Designing a minibinder against a Salmonella Ead/Ea22-like protein

The target was an Ead/Ea22-like family protein from Salmonella, possibly a single domain of it. Its site was largely helical, with hydrophobic side chains bordered by charged residues and loops. The binder was an 86-residue miniprotein that faced this site with two helices. All structures and outcomes described here were computed predictions, not laboratory measurements.

Target sequence: MADDKETERKLLVAEYYELKERAEDAAKTRQALLDSLPFEVSLLNGDASVNADRVKAMLIHLEDADHSMREMVARARSVAALCGRPEITLKDLLSRFGKSAP

Starting binder sequence: NPFLSPGERERRRARLRRLLRILHRRFVARFYAFGVRADEYLVAMEAAGESPEAIRRTARRFNRQLRRMTERYLRARQRIVERIRE

In silico complex, binder last:
Amino acid sequence: MADDKETERKLLVAEYYELKERAEDAAKTRQALLDSLPFEVSLLNGDASVNADRVKAMLIHLEDADHSMREMVARARSVAALCGRPEITLKDLLSRFGKSAP
Amino acid sequence: NPFLSPGERERRRARLRRLLRILHRRFVARFYAFGVRADEYLVAMEAAGESPEAIRRTARRFNRQLRRMTERYLRARQRIVERIRE
């Protein structure tokens, strides 16, 4: 079918934008956790113990968001090459959604 | 120390609470500084054409270091909190 090639390209373009959105969402989630985690372990008062289970859950969530961001970037790069869209890089995501300065 | 007067206990608690604030501020600074350096390193790996697998392995190592730093802080904090309750 002559339309099979154009259909495939349209599917690749759709996949590219889905991966781009997921990478951006993961980068935002990752940075939100990085920003909040040091203050989750802060003193609510001098006598209160920290909820270690919550902190460990945040560390796991941070690792998952970081992994997702990197995987989506890698997959989006492959798809971008196949459908002619701009490459998505860690540099771009971290400059847009990463920690600037404290 | 179980033999401290009420006034001595109060001053000891004040010192320990000040130590908690210092410890937390140092942890926050170290946490952010490590994160910035780790991100810069990984961006440099990407720019150098390192494979996604190599970048992933390095990122996992950095995440483990961040976890250990956080856990060390939590243990030190807990020891001080317990001393305040004395």

Each step made swaps in the binder and was compared with the working design, the best one up to that point.

1. Val43 was changed to Trp and Asn63 to Lys. Val43 had rested against target Lys91, while Asn63 had touched target Glu63 and hydrogen-bonded to Asp66. Predicted binding was greatly reduced. The binder adopted a different pose, with Trp43 on target Leu44 and Lys63 on target Pro38, Phe39 and Leu43. Added bulk or the lost hydrogen bond may have disfavored the original arrangement.

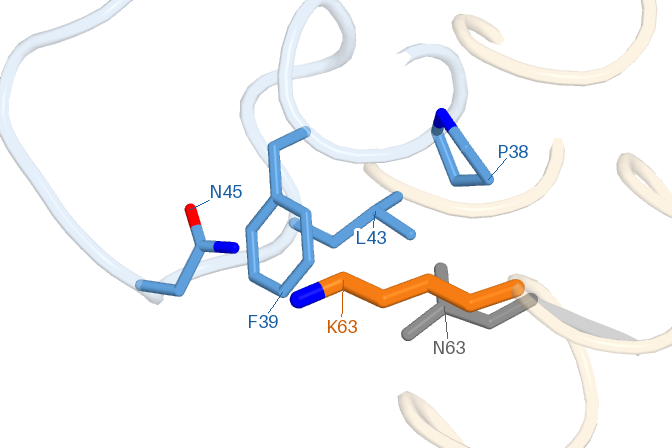
Asn63 to Lys near target Pro38, Phe39 and Leu43, with the old side chain gray, the new one orange and target residues blue. Throughout, dashed lines are the polar contacts of just the one model drawn; only those that persist from model to model count as bonds in the text.

2. Phe27 was changed to Ser and Ala59 to Glu. The phenylalanine had covered target Pro38 and Val41, and the alanine had lain against target Arg70. The pair was computed to be highly unfavorable, and no reliable pose emerged. Serine probably left a hydrophobic patch uncovered, although the longer glutamate could also have interfered.

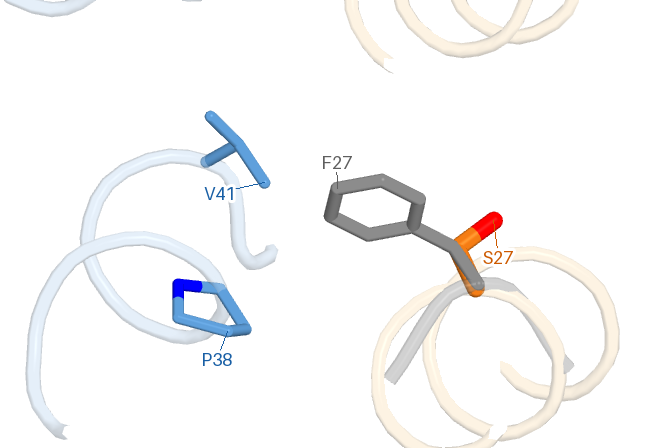
Phe27 to Ser, with target Pro38 and Val41.

3. Glu46 became Ala and Ile55 became Val. Glu46 had lain against target Thr89 and Leu90 and hydrogen-bonded to the backbone of Leu90 and Lys91; Ile55 had only grazed target Arg70 and Leu90. Predicted binding fell sharply, and the binder could not be placed with confidence. Losing the carboxylate that accepted those hydrogen bonds seemed the likelier cause.

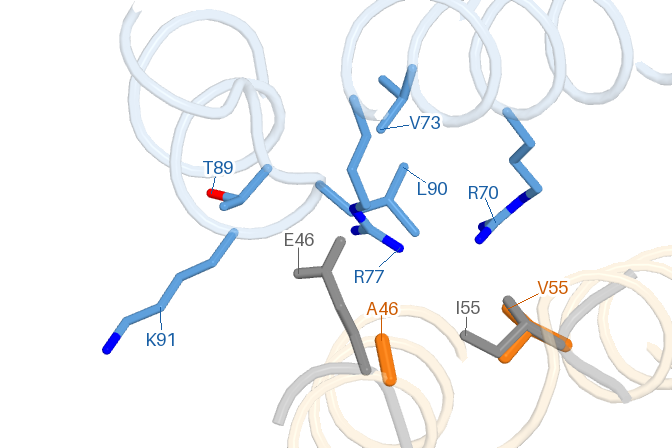
Glu46 to Ala and Ile55 to Val, with target Arg70, Thr89, Leu90 and Lys91.

4. Val28, which touched target Pro38, was swapped to Ala, and Glu46, which held the backbone of target Leu90 and Lys91, to Phe. The result was computed to be strongly unfavorable, with no dependable pose. An aromatic ring cannot replace a carboxylate's hydrogen bonds, and trimming Val28 may have added to the loss.

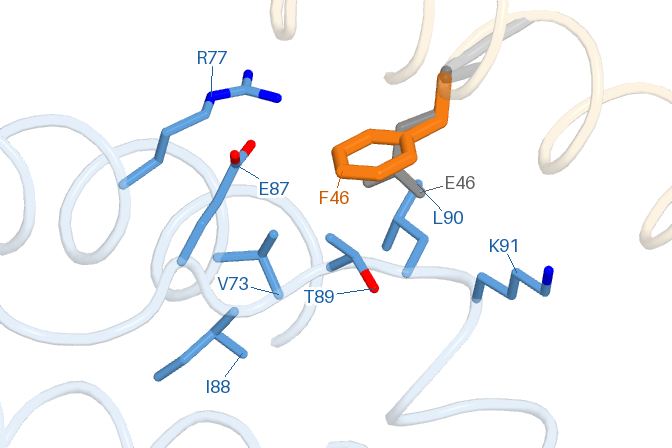
Glu46 to Phe, with target Thr89, Leu90 and Lys91.

5. Phe31 was changed to Trp and Phe34 to His. Phe31 had sat on target Leu34, Leu37 and Pro38, whereas Phe34 had no persistent partner. Predicted binding improved, and this became the working design. Trp31 kept the old contacts, reached target Leu59 and Leu62, and hydrogen-bonded to the backbone of target Leu34, though binder Val28 left Pro38. His34 made no lasting contact, so the larger indole ring with its NH donor was the probable, but not isolated, source of the gain.

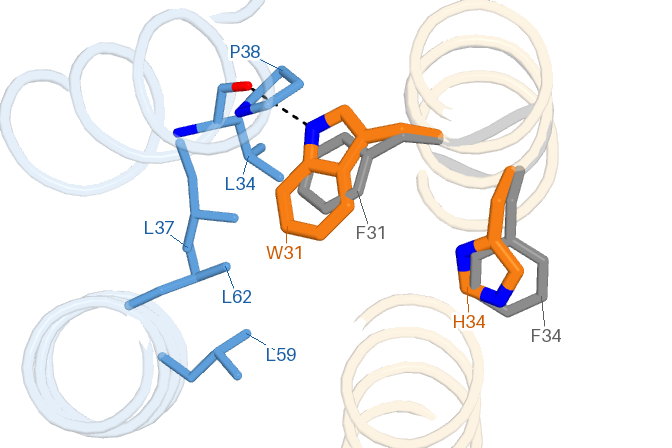
Phe31 to Trp and Phe34 to His, with target Leu34, Leu37, Pro38, Leu59 and Leu62.

6. Tyr32, hydrogen-bonded to the backbone of target Asp35, was changed to Phe, and Val43, beside target Lys91, to Leu. Predicted binding was essentially unchanged, and the swaps were not kept. Phe32 lay against target Asp35, Pro38, Phe39, Ser100 and Pro102, while Leu43 touched target Leu90, Lys91 and Leu94. Broader packing may have offset the missing hydroxyl.

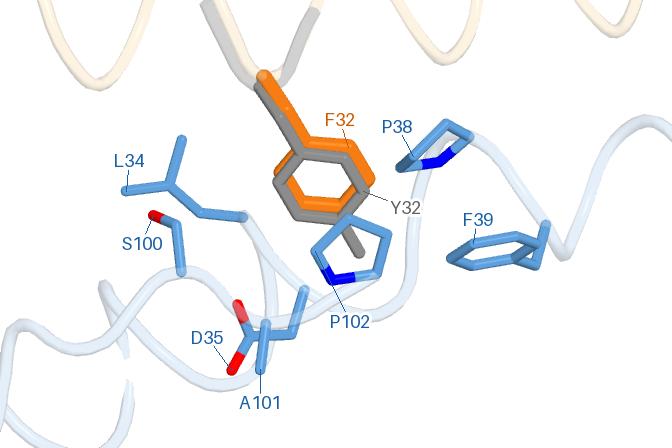
Tyr32 to Phe, with target Asp35, Pro38, Phe39 and Pro102.

7. Glu46 was swapped to Ile and Pro52 to Leu. In the working design, Glu46 formed a salt bridge with target Arg77 as well as its backbone bonds, and Pro52 touched target Ala74. A large reduction in binding was predicted, and no pose was trustworthy. Isoleucine could supply neither polar interaction, although a contribution from Leu52 could not be excluded.

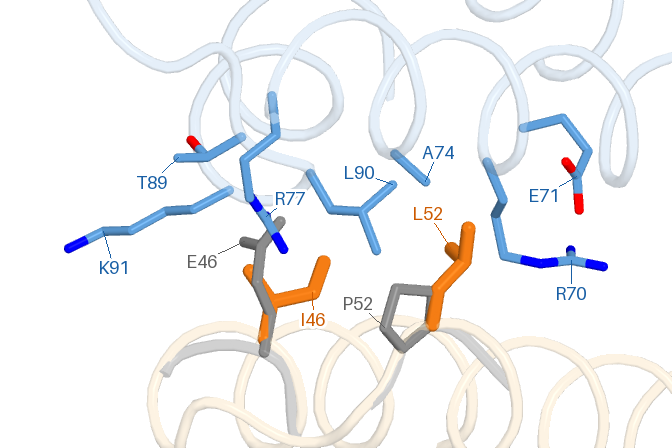
Glu46 to Ile and Pro52 to Leu, with target Ala74, Arg77, Leu90 and Lys91.

8. Glu46 became Gly and Ala59 became Val. The former had engaged target Arg77 and the stretch from Thr89 to Lys91, and the latter target Arg70. This combination was computed to be very unfavorable and gave no credible complex. Glycine removed the polar contacts and may have loosened the helix, while branched valine may have crowded its partner.

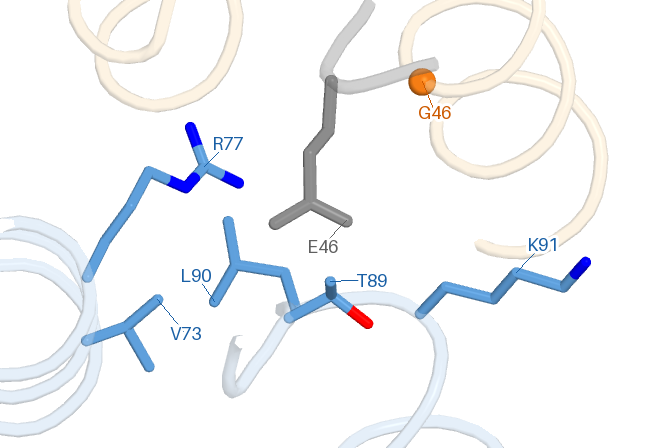
Glu46 to Gly, with target Arg77, Thr89, Leu90 and Lys91.

9. Phe27, on target Pro38 and Val41, was changed to Trp, and Pro52, on target Ala74, to Asp. The computed effect was neutral, so the working design stood. Trp27 added target Leu37 to the old contacts, and Asp52 kept Ala74 while forming a salt bridge with target Arg77. Binder His24, however, lost its hydrogen bond to target Pro38, so gains and losses may have cancelled.

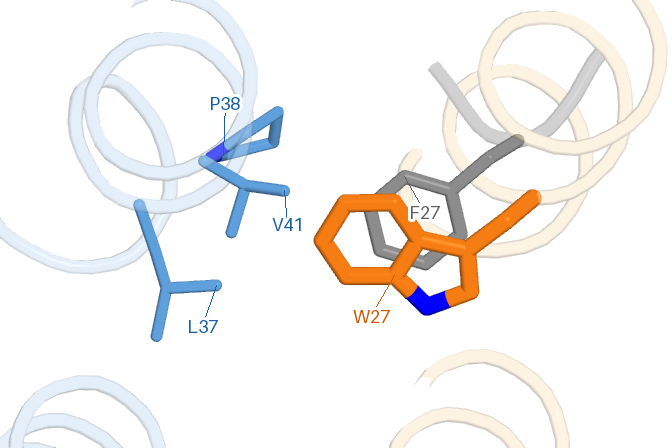
Phe27 to Trp, with target Leu37, Pro38 and Val41.

10. Tyr32 was swapped to Trp and Leu74 to Met. The tyrosine had bonded to the backbone of target Asp35, and the leucine had touched target Val41 and Val55. Predicted binding stayed about level, and neither swap was retained. Trp32 only brushed Asp35, while Met74 lay on target Ala52 and Val55. New polar contacts elsewhere, including binder Arg17 with target Asp47, may have compensated.

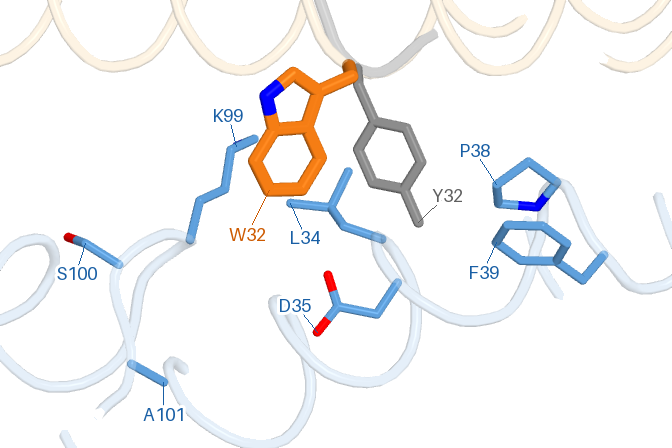
Tyr32 to Trp, with target Asp35, Pro38 and Phe39.

11. Glu46 was changed to Gly and Ala59, the neighbor of target Arg70, to Leu. Glu46 had been bound to target Arg77, Leu90 and Lys91. Predicted binding dropped steeply, leaving no convincing pose. As in step 8, the missing glutamate was a plausible cause, but its loss could not be separated from enlargement at position 59.

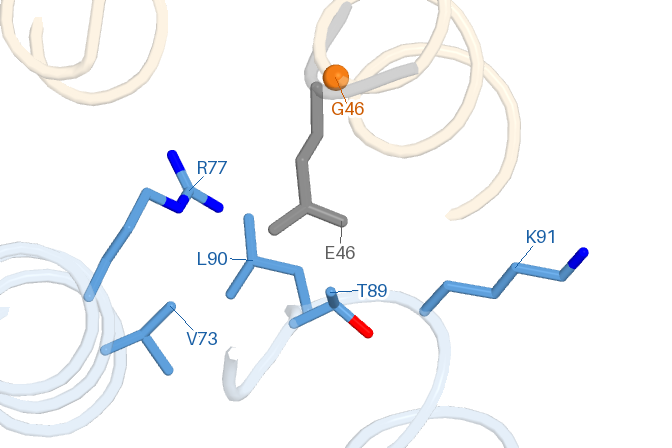
Glu46 to Gly, with target Arg77, Leu90 and Lys91.

12. His24 became Ser and Arg56 became Gly. His24 had hydrogen-bonded to the backbone of target Pro38 and touched Phe39 and Ser42; Arg56 had only skimmed target His67, Arg70 and Glu71. The pair was computed to be favorable and entered the working design. Ser24 merely grazed target Ser42, and Gly56 target Arg70. Elsewhere, binder Val28 regained target Pro38 and binder Arg17 paired with target Asp47, though binder Arg60 came near the like charge of target Arg70. The new residues' own contacts did not explain the gain; smaller side chains may have let the helices settle better.

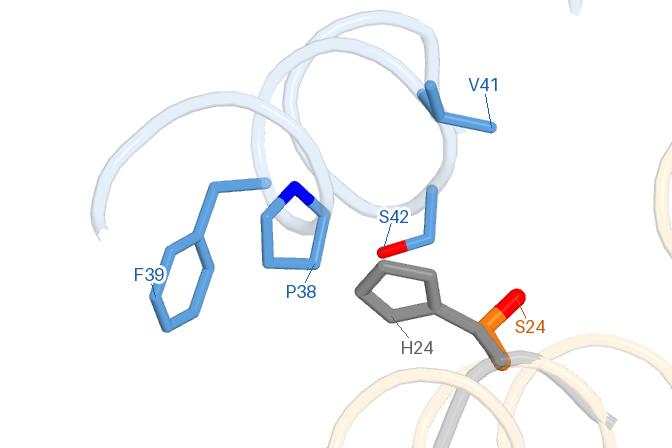
His24 to Ser, with target Pro38, Phe39 and Ser42.

13. Ser24, at the fringe of target Ser42, was changed to Gln, and Trp31 to Met. Trp31 had spanned target Leu34, Leu37, Pro38, Leu59 and Leu62 and bonded to the Leu34 backbone. Predicted binding was reduced. Gln24 settled against Ser42, but Met31 reached only Leu37 and Pro38, and binder Phe27 and Tyr32 also lost contacts. This supported the inference that the broad indole helped seat the first helix.

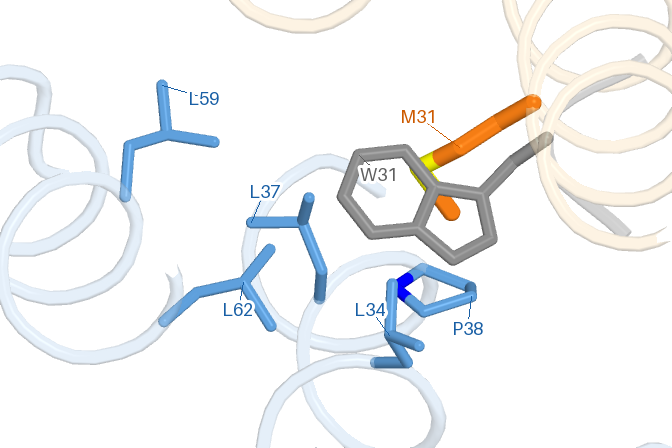
Trp31 to Met, with target Leu34, Leu37, Pro38, Leu59 and Leu62.

14. Binder Arg67 was swapped to Gln and binder Arg77 to Lys. Arg67 had formed a salt bridge with target Glu63; Arg77 had touched target Val50 and bonded to the backbone of Ser42, Gly46 and Ala48. No appreciable change in binding was predicted, and the swaps were set aside. Gln67 lay on target Leu59, and Lys77 bonded to the backbone of target Ser42 and Leu44. Binder Asn63 also lost its hydrogen bond to target Asp66, suggesting that these polar contacts were adaptable.

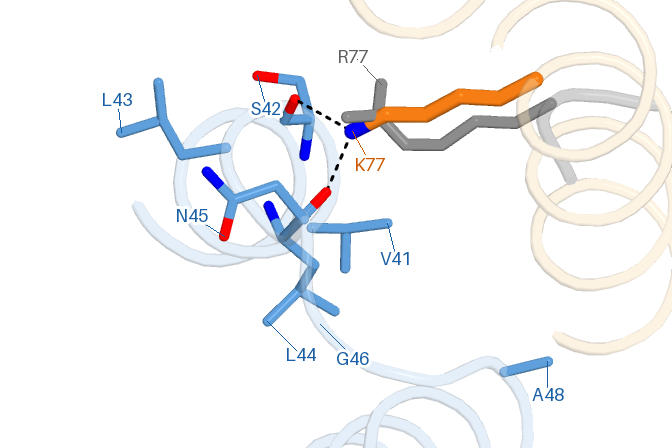
Binder Arg77 to Lys, with target Ser42, Leu44, Gly46 and Ala48.

15. Arg67, paired with target Glu63, and Thr70, resting on target Leu59, were each changed to Val. Predicted binding was again about the same, and the working design remained. Both valines touched Leu59, while binder Trp31 lost that contact and binder Leu74 left target Val55. The salt bridge appeared dispensable, and the added hydrophobic packing may simply have replaced what was lost.

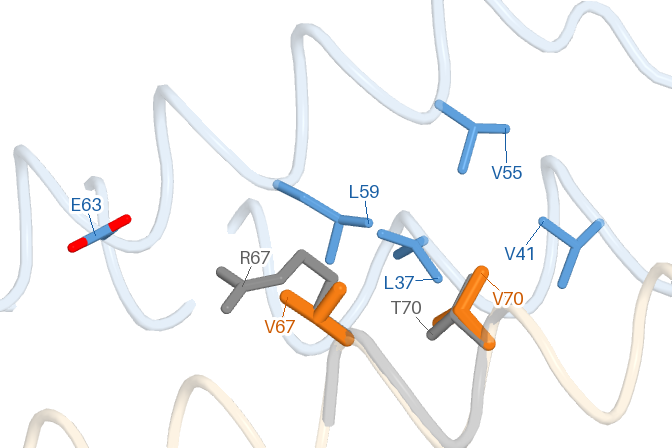
Thr70 to Val and Arg67 to Val, with target Leu59 and Glu63.

16. Phe27 became Tyr and Val28 became Leu. Both had touched target Pro38, and Phe27 had also covered Val41. The swaps were computed to be unfavorable. Tyr27 moved to target Leu37 and Leu28 took over Pro38 and Val41, while binder Trp31 lost target Leu59 and Leu62 and binder Tyr32 lost its hydrogen bond. Since a larger ring at 27 had been tolerated in step 9, the hydroxyl or the bulkier Leu28 may have disturbed the fit.

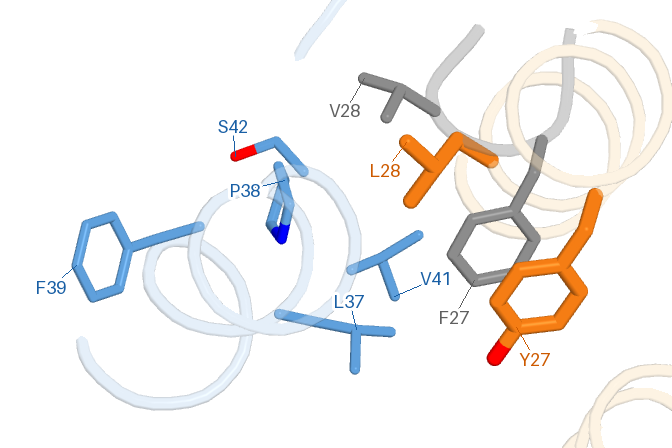
Val28 to Leu and Phe27 to Tyr, with target Leu37, Pro38 and Val41.

17. Tyr32 was changed to Leu and Asp39 to Lys. Tyr32 had bonded to target Asp35 and touched Pro38, Phe39 and Pro102; Asp39 had formed a salt bridge with target Arg30 and touched Leu94. Predicted binding was much reduced. In a different pose, Leu32 met target Ala52 and Val55, and Lys39 met target Ser42. Placing a positive charge opposite Arg30 was a likely cause, perhaps compounded by losing the aromatic ring.

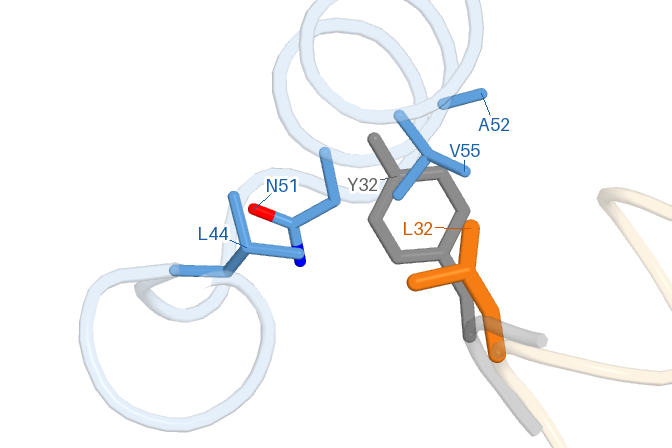
Tyr32 to Leu, with target Ala52 and Val55.

18. Asp39, the partner of target Arg30 and Leu94, was swapped to Asn, and Leu66, which lightly touched target Leu34 and Leu62, to Lys. The computed outcome was strongly unfavorable, and the binder's placement was uncertain. Asparagine kept the shape but not the charge of aspartate, while lysine brought a charge near hydrophobic residues. Either could have been responsible.

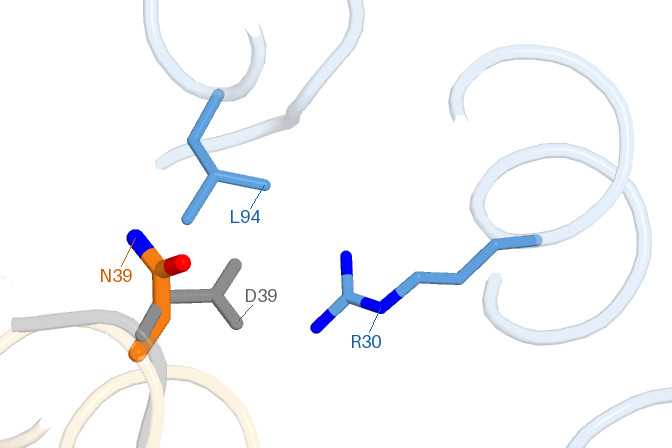
Asp39 to Asn, with target Arg30 and Leu94.

19. Glu46 was changed to Pro and Gly56 to Ile. The glutamate had held target Arg77, Leu90 and Lys91, and the glycine had scarcely reached target Arg70. Predicted binding was severely reduced. The pose shifted, Pro46 had no stable partner, and Ile56 only brushed target Glu71. Binder Phe27, Tyr32 and Pro52 all lost contacts. Proline removed the carboxylate and probably distorted the helix, though renewed bulk at 56 may also have mattered.

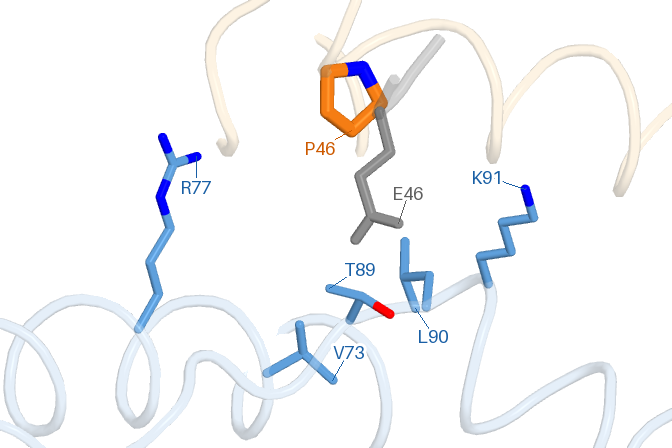
Glu46 to Pro, with target Arg77, Thr89, Leu90 and Lys91.

The best design overall came from step 12 and carried His24 to Ser, Phe31 to Trp, Phe34 to His and Arg56 to Gly. Its predicted binding was far better than that of the start, and its interface was modelled with confidence.

Final binder sequence: NPFLSPGERERRRARLRRLLRILSRRFVARWYAHGVRADEYLVAMEAAGESPEAIGRTARRFNRQLRRMTERYLRARQRIVERIRE

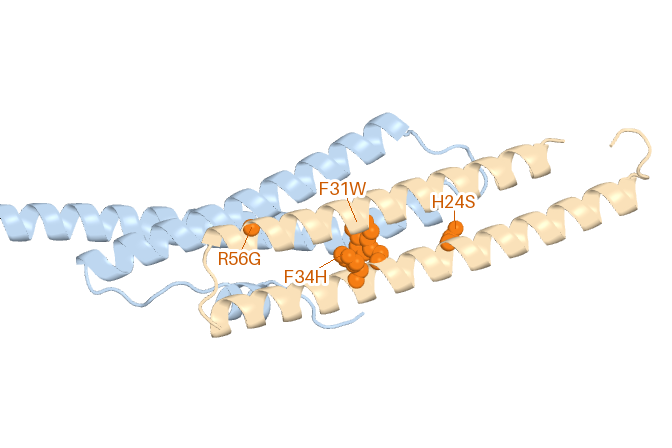
The final complex, with the target pale blue, the binder pale orange and side chains that differ from the start as orange spheres.

The predictions favored an aromatic center on the binder's first helix. Trp31 suited the patch formed by target Leu34, Leu37, Pro38, Leu59 and Leu62, offering both a broad surface and a hydrogen bond. Beside it, Phe or Trp at binder position 27 and Val at 28 suited the surface around target Pro38 and Val41, while position 32 accepted Tyr, Phe or Trp.

The predictions also favored acidic binder residues at 39, facing target Arg30, and at 46, facing target Arg77 and the backbone of Leu90 and Lys91. Every variant lacking either fared far worse, although each carried a second swap. Small residues at binder positions 24 and 56 were favored as a pair, and binder positions 67, 70, 74 and 77 tolerated the alternatives tried. The modelled results argued against removing either acid, shrinking the aromatics at 27 or 31, or pairing Tyr27 with Leu28. With less certainty, they also argued against enlarging Ala59, placing Trp at 43, or putting Lys at 63 or 66.